The target is a DUF4180 domain-containing protein from Blastopirellula.

Target sequence: MDIRFEFELEEQLLVATTSGGWKSSQDSGLGFNKIREVAQRHQRERVLWLDDATGRPISVLQSHITGEAAADAFRGVAVVYVPRYEMTPQVRQRLDFLEAVAKNRGLRGQICLEEESARQWLRTLPCSYFALCDW

Starting minibinder sequence: MFRFRFRDRDREFSRFFRILLSFLLDAAAFPNIDFEEVFEEFFDEFLPEFRRDRDRVYRILSDLFDRFRRALRRRR

Folding the sequences together gives this model.
Amino acid sequence: MDIRFEFELEEQLLVATTSGGWKSSQDSGLGFNKIREVAQRHQRERVLWLDDATGRPISVLQSHITGEAAADAFRGVAVVYVPRYEMTPQVRQRLDFLEAVAKNRGLRGQICLEEESARQWLRTLPCSYFALCDW
Amino acid sequence: MFRFRFRDRDREFSRFFRILLSFLLDAAAFPNIDFEEVFEEFFDEFLPEFRRDRDRVYRILSDLFDRFRRALRRRR
């Protein structure tokens, strides 16, 4: 796996930035688990994921596998994914399918094309979504 | 990556069937998925030993996919 991870802790948020290259759905699953582990270690239930990594064609089947893996890995965590790479129509369709698969399995998250939109969504989530509710 | 062998029929068939149903249902619910693309990849990944039966498998899965789409349309 040629993905590099950078993490920044904010008051209620883990910011994960990925760079390098995604090579397979299996690599994505390992990446999900890495991000989840860091979030759990630092008691963060909200994740902003900024992806600068270059991709490879993600097939329909691989998108399905990846969406299932994301839902499993991020159970109990709200995550917003921000792709910062060039978006072709096919890549967009694959991400939308992946998102649908993950949401159907309970993922609390979405894909946002802009970081500020992602941050706003994460800020407005009901406190009842989280075990570490902070009033 | 999933790979199945049908040597342990009870266990492998149950796992294969669950993956097949999960995948086809999710794909059928999503409007922009071309069944031919879905079938080719699924077949090459999970059923490469059955190349002689490819056309029959295609017809069976195509019919199943169409049934899922009709059922999902009725559900609203």
């Amino acid at each position: 796996m040629d993905i590099r991870f950078e993490f920044e802790l904010e008051e209620q948020l883990l910011v994960a930035t990925t760079s390098g290259g995604w090579k397979s759905s299996q690599d994505s699953g390992l990446g999900f688990n890495k991000i989840r582990e860091v979030a759990q270690r630092h008691q963060r239930e909200r994740v902003l994921w900024l992806d600068d990594a270059t991709g490879r064609p993600i097939s329909v089947l691989q998108s399905h596998i990846t969406g299932e893996a994301a839902a499993d890995a991020f159970r109990g965590v709200a995550v917003v994914y921000v792709p910062r790479y060039e978006m072709t129509p096919q890549v967009r369709q694959r991400l939308d399918f992946l998102e649908a698969v993950a949401k159907n399995r309970g993922l609390r998250g979405q894909i946002c094309l802009e970081e500020e939109s992602a941050r706003q969504w994460l800020r407005t989530l009901p406190c009842s979504y989280f075990a570490l509710c902070d009033w | 990556m999933f790979r199945f062998r049908f040597r342990d029929r009870d266990r492998e068939f149950s796992r294969f069937f669950r993956i097949l149903l999960s995948f086809l249902l999710d794909a059928a619910a999503f409007p922009n998925i071309d069944f031919e693309e879905v079938f080719e990849e699924f077949f090459d990944e999970f059923l490469p030993e059955f190349r002689r039966d490819r056309d029959r498998v295609y017809r069976i899965l195509s019919d199943l996919f169409d049934r899922f789409r009709r059922a999902l349309r009725r559900r609203r």

All structures and outcomes described here are predictions from a structural model, plausible but not verified by measurement.

How does the design with F23R, in the binder's first helix, compare with the starting sequence, which serves as the initial reference?

Result: The change is strongly disfavored by the calculation and is dropped. Binder F23 rests against target V60, L61 and H64, whereas the arginine design cannot be placed reliably on the target. A charged group is probably a poor substitute for an aromatic ring on this largely nonpolar patch.

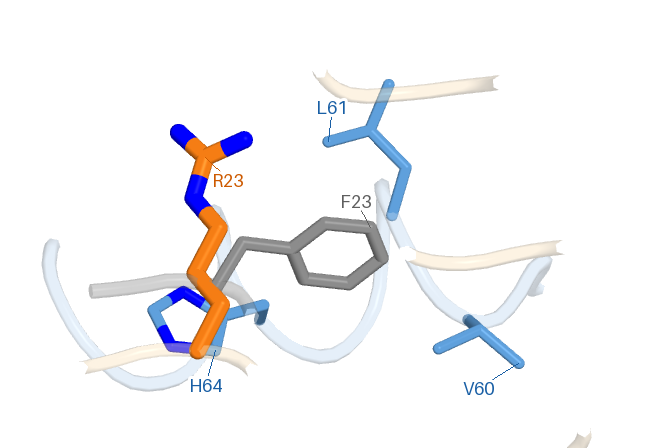
Binder change F23R beside target V60, L61 and H64, with the old side chain in gray, the new one in orange and target residues in blue. Only one of the repeated predictions is pictured each time, with dashes for its possible hydrogen bonds; a bond that most other predictions lack is treated as absent in the text.

What happens when F17L and D26R in the first helix are combined with F30H in the following loop?

Result: The set is expected to hurt badly, and the reference stands. Binder D26 hydrogen-bonds to target H64, lies against F97 and V101, and forms a salt bridge with R105. Binder F30 covers target D96, F97 and A100, while binder F17 has no lasting contact. No dependable binding mode remains. Reversing the charge beside R105 is a plausible cause, though it is not tested alone.

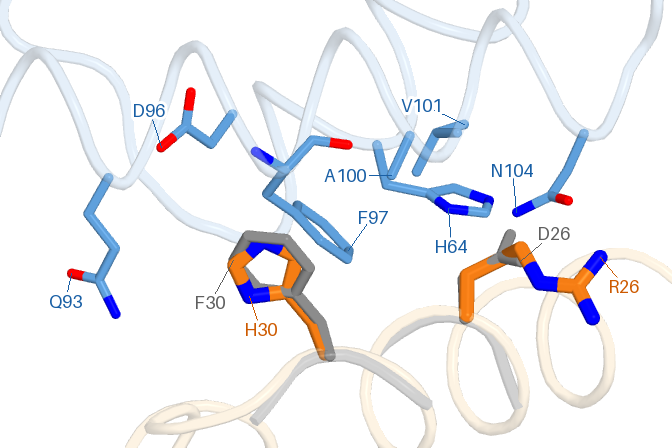
Binder changes D26R and F30H, with target residues including H64, D96, F97 and V101.

How does a design fare with M1T at the N-terminus, F23W in the first helix and E37M in the second?

Result: It is predicted to be highly deleterious and is discarded. The model finds no convincing complex. Tryptophan may be too bulky for the site at target V60, L61 and H64, and methionine cannot keep the salt bridge from binder E37 to target R94. Binder M1 has no consistent partner in the reference.

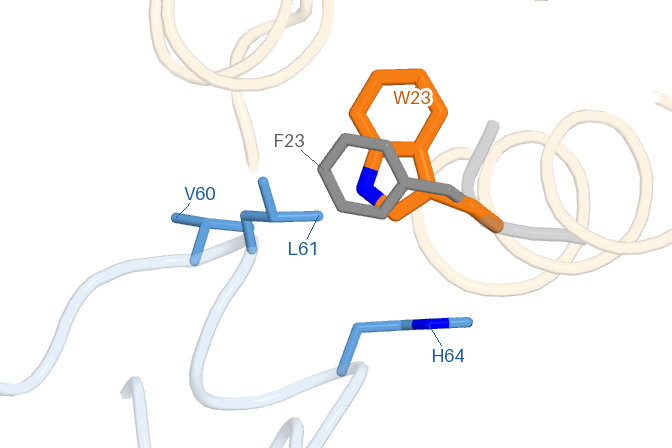
Binder change F23W near target V60, L61 and H64.

What is the effect of S22R in the first helix together with the loop changes R5N and N32E?

Result: The combination is favored by the calculation and becomes the reference. Binder S22 hydrogen-bonds to target H64, E68 and R105; R22 instead forms a salt bridge with E68, despite sitting near the positive R105. Binder E32 only grazes target Q93, losing the backbone hydrogen bond made by N32, and position 5 stays out of the interface. Binder A27 now meets target F97. The new charge pair may contribute, but the credit belongs to the set.

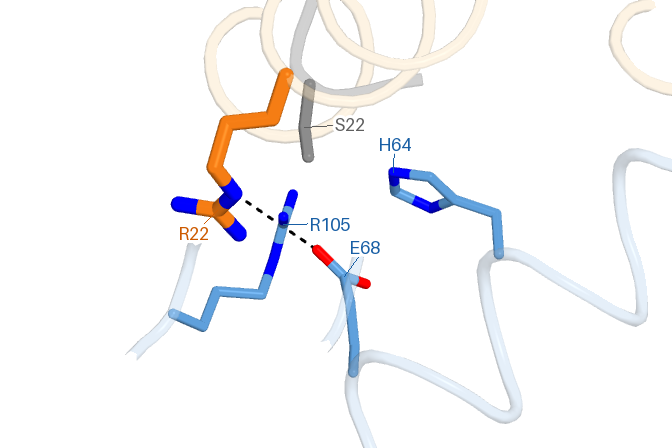
Binder change S22R with target H64, E68 and R105.

What does F23K, in the first helix, do on its own?

Result: It is expected to hurt severely and is not kept. Binder K23 still touches target H64 but gives up V60 and L61. It also pairs with target E68, while binder R22 loses that same partner. The design appears to surrender nonpolar packing merely to trade one salt bridge for another.

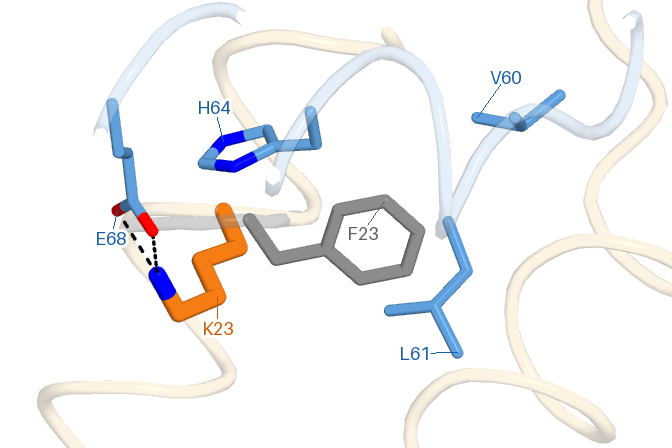
Binder change F23K among target V60, L61, H64 and E68.

How does the calculation treat F30R, in the loop after the first helix?

Result: The change is predicted to be neutral, so the reference keeps F30. Binder R30 still lies against target D96 and F97, though no longer A100, and binder A27 loses F97. Meanwhile, binder E37 and E41 add contacts with target V60. Arginine's long chain may replace part of the ring's packing, with its charge tolerated beside the acidic D96.

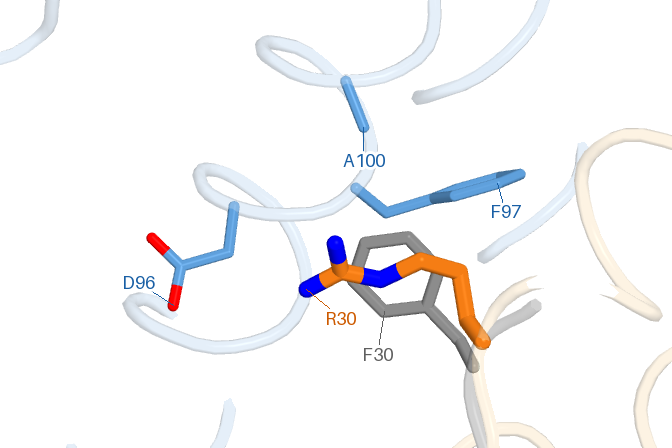
Binder change F30R next to target D96, F97 and A100.

What follows from D55E, in the third helix?

Result: The calculation sees essentially no difference, and the reference is unchanged. Neither residue engages the target consistently, and lengthening a side chain there while keeping its charge probably disturbs little.

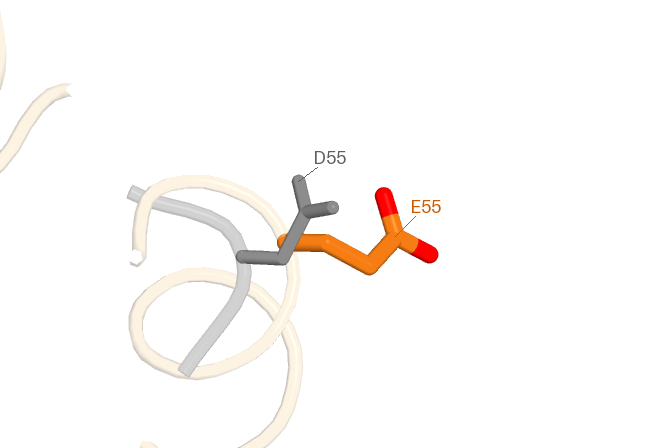
Binder change D55E, with no target residue close enough to draw.

How does a design fare with D34P in the loop before the second helix, D55A in the third helix and R76Q at the C-terminus?

Result: These changes are predicted to be beneficial, and all enter the reference. None of these positions has a lasting target contact, before or after. Elsewhere, binder E37 settles against target V60, and binder E41 exchanges its hydrogen bond to target S59 for one to the V60 backbone. Similar shifts accompany the neutral F30R, so the contacts do not explain the gain. Proline might stiffen the loop, but its effect is not isolated.

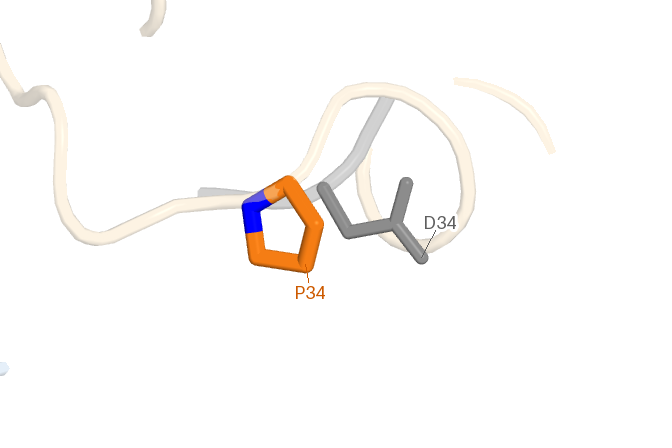
Binder change D34P, with no target residue near enough to appear.

What happens with F23I, in the first helix?

Result: It is disfavored by the calculation, and F23 stays. Binder I23 keeps target H64 but no longer reaches V60 or L61, and binder E41 loses its hydrogen bond to the V60 backbone. Nonpolar character alone seems insufficient: the shorter, branched side chain probably cannot span the patch as the flat ring does.

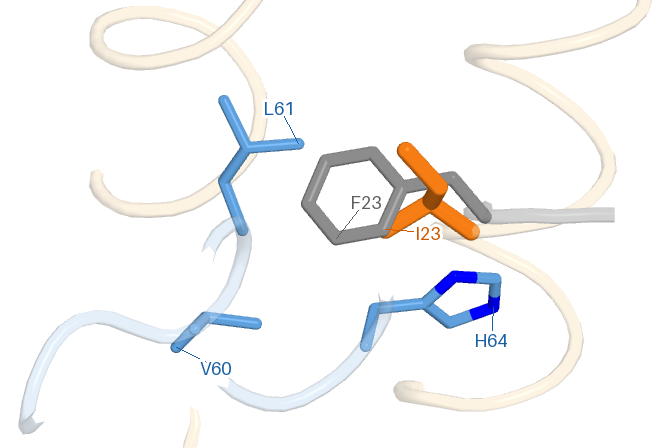
Binder change F23I with target V60, L61 and H64.

What is predicted for D26W and A27L in the first helix, with E37Q in the second?

Result: The set is strongly deleterious in the model and is set aside. In the reference, binder D26 hydrogen-bonds to target H64 and N104 and pairs with R105, binder A27 touches target F97, and binder E37 pairs with target R94. The new design has no trustworthy placement. Removing both acids while adding bulk near F97 could account for that.

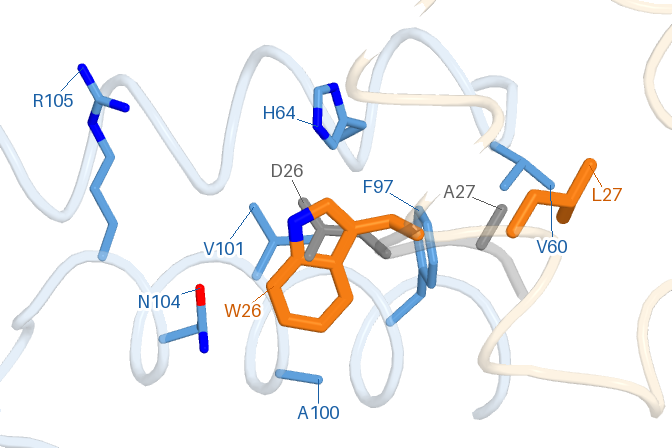
Binder changes D26W and A27L, with target residues including H64, F97, N104 and R105.

What if D26W is instead accompanied by M1N at the N-terminus and E37Y in the second helix?

Result: This design is also heavily disfavored, leaving the reference in place. Binder M1 touches target I65 in the reference, but after the changes no reliable complex emerges. Neither aromatic replacement can form a salt bridge with target R105 or R94. This again suggests that the binder's acids matter, without showing which matters more.

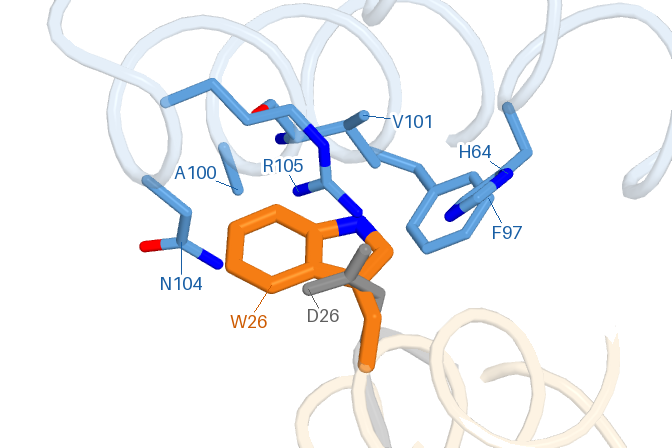
Binder change D26W laid onto the earlier design's pose, with target residues including H64, F97, N104 and R105.

How does R22K in the first helix fare alongside the loop changes F30Q and E32I?

Result: Together they are expected to hurt and are not adopted. Binder K22 only brushes target H64, E68 and R105, without arginine's salt bridge to E68. Binder Q30 keeps target F97 but loses D96 and A100, while binder I32 meets target Q93 as E32 does. The losses at position 22, position 30 or both may be responsible.

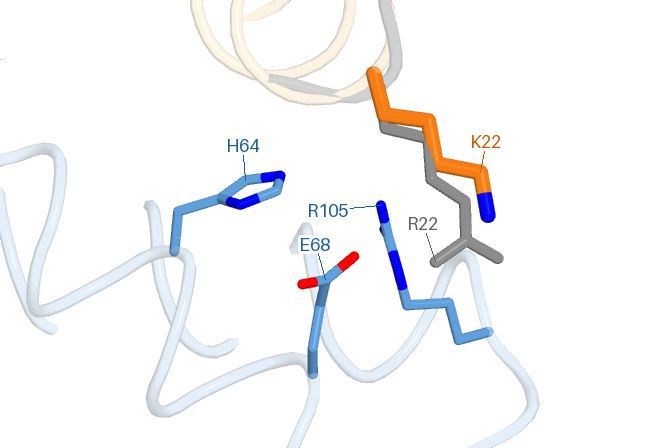
Binder change R22K near target H64, E68 and R105.

What is the effect of F46Y, in the second helix?

Result: It is expected to help, and this design becomes the reference. Both rings lie against target L61, and binder E41 now packs against L61 as well. The gain belongs to this single change, although no hydrogen bond from the new hydroxyl to the target is seen. Tyrosine may suit the edge of a nonpolar patch by preserving packing while offering a polar tip to water.

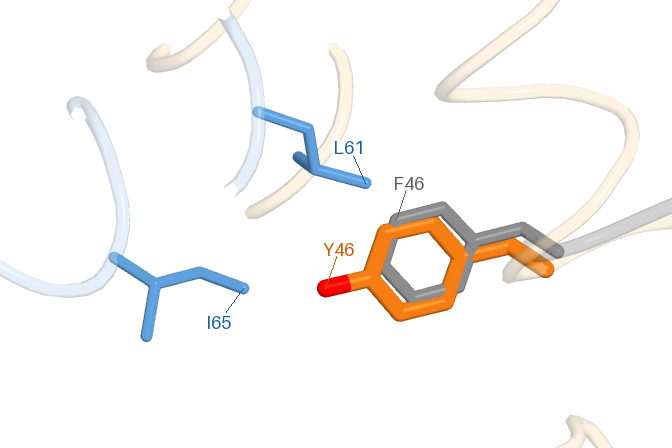
Binder change F46Y beside target L61 and I65.

What happens when A27L in the first helix joins L64F and F65M in the third?

Result: The design is predicted to be deleterious and is dropped. Binder L27 touches target F97 as alanine does, and binder positions 64 and 65 remain outside the interface. However, binder E37 loses both target V60 and the salt bridge to R94. The larger leucine may displace the second helix, though repacking within the binder could do so too.

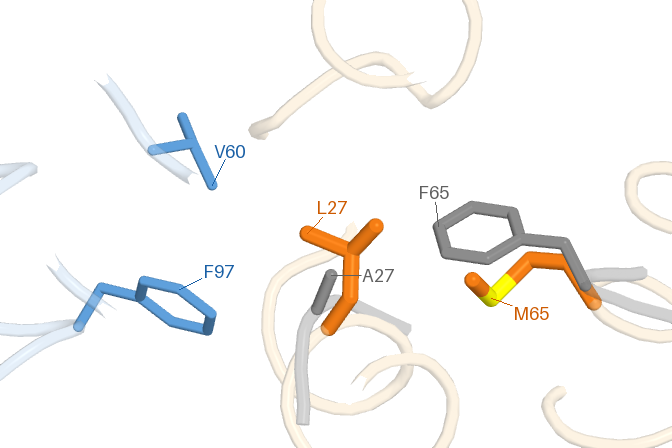
Binder changes A27L and F65M, with target V60 and F97.

How does the calculation treat F16L in the first helix, with V57A and R69E in the third?

Result: It strongly disfavors them, and the reference holds. None of these binder positions steadily touches the target in either design, and no interface contact is lost, so the contacts do not explain the outcome. Smaller side chains at 16 and 57 might weaken the binder's own core.

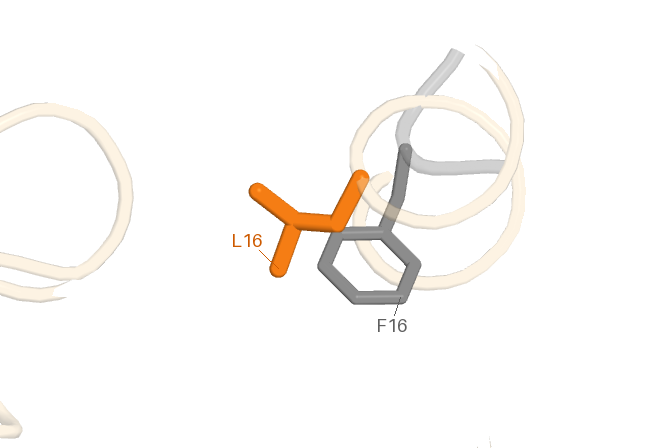
Binder change F16L, with no target residue within drawing range.

What follows from S14A and A27L in the first helix, with Y46F in the second?

Result: The combination is expected to hurt and is not retained. Binder position 14 has no regular partner, while L27 and F46 maintain the contacts with target F97 and L61, respectively. Binder E37 slips off target V60, and binder E41 loses its hydrogen bond to that residue's backbone. Undoing the favored tyrosine probably costs something, and A27L may add to it.

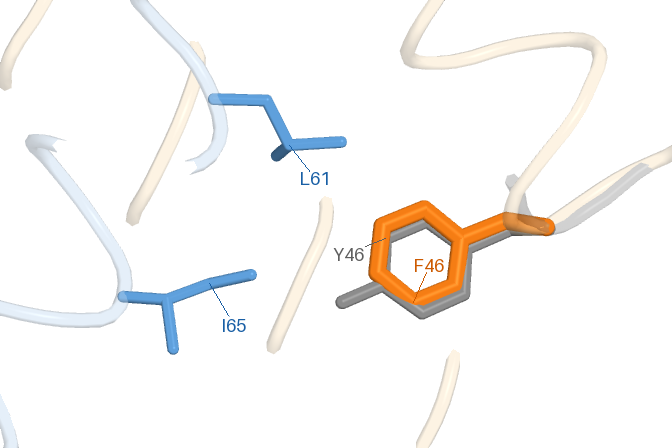
Binder change Y46F beside target L61 and I65.

What is predicted for A27L with R51P, in the loop before the third helix, and R59E within that helix?

Result: This design is disfavored, and the reference stays. Binder positions 51 and 59 make no lasting target contact, and L27 still meets target F97. Once more, binder E37 loses target V60 and R94. The recurring loss of V60 with different companion changes points toward A27L, although it is never tested alone.

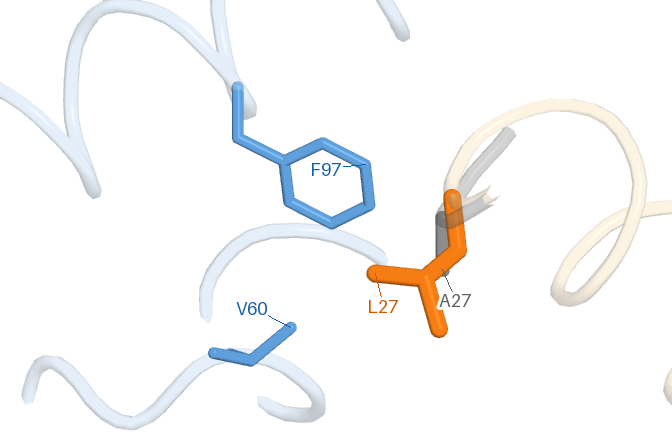
Binder change A27L with target V60 and F97.

How does a design fare with R22A and A27I in the first helix and E41K in the second?

Result: It is predicted to be severely deleterious and is discarded. In the reference, binder R22 pairs with target E68, and binder E41 nestles against target S59, V60 and L61, hydrogen-bonding to the backbone of the latter two. The altered binder finds no credible position. Alanine cannot form the salt bridge, lysine cannot accept hydrogen bonds as glutamate does, and isoleucine adds bulk beside target F97; any of these could contribute.

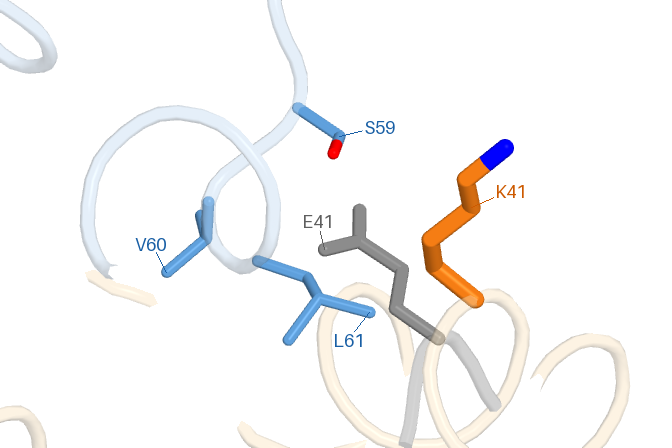
Binder change E41K near target S59, V60 and L61.

The best design overall carries R5N, S22R, N32E, D34P, F46Y, D55A and R76Q, and the calculation strongly favors it over the start, with a confidently predicted interface.

Final sequence: MFRFNFRDRDREFSRFFRILLRFLLDAAAFPEIPFEEVFEEFFDEYLPEFRRDRARVYRILSDLFDRFRRALRRRQ

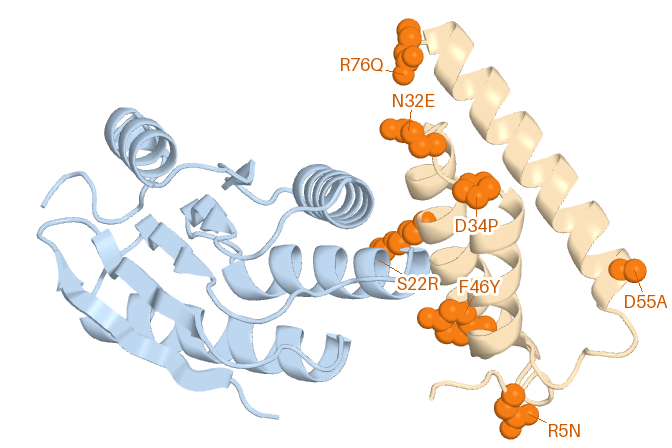
The whole final complex, with the target in pale blue, the binder in pale orange and side chains that differ from the start as orange spheres.

The predictions favor a binder that covers the target's nonpolar surface around V60, L61 and F97. Binder position 23 prefers phenylalanine to every replacement tried, and position 46 prefers tyrosine to phenylalanine against target L61. Binder A27, F30 and I33 gather around target F97; a small side chain seems best at 27, while 30 also tolerates arginine.

Around this packing, the favored design places complementary polar groups: binder R22 at target E68, D26 at target H64 and N104, E37 at target R94, and E41 at the backbone of target V60 and L61. Support for each comes from combined changes, so their individual importance is less certain.

The predictions argue most directly against positive charge or isoleucine at binder position 23. More tentatively, they advise against adding bulk at 27, replacing the acids at 26, 37 and 41, or shrinking nonpolar residues that may support the binder's own fold.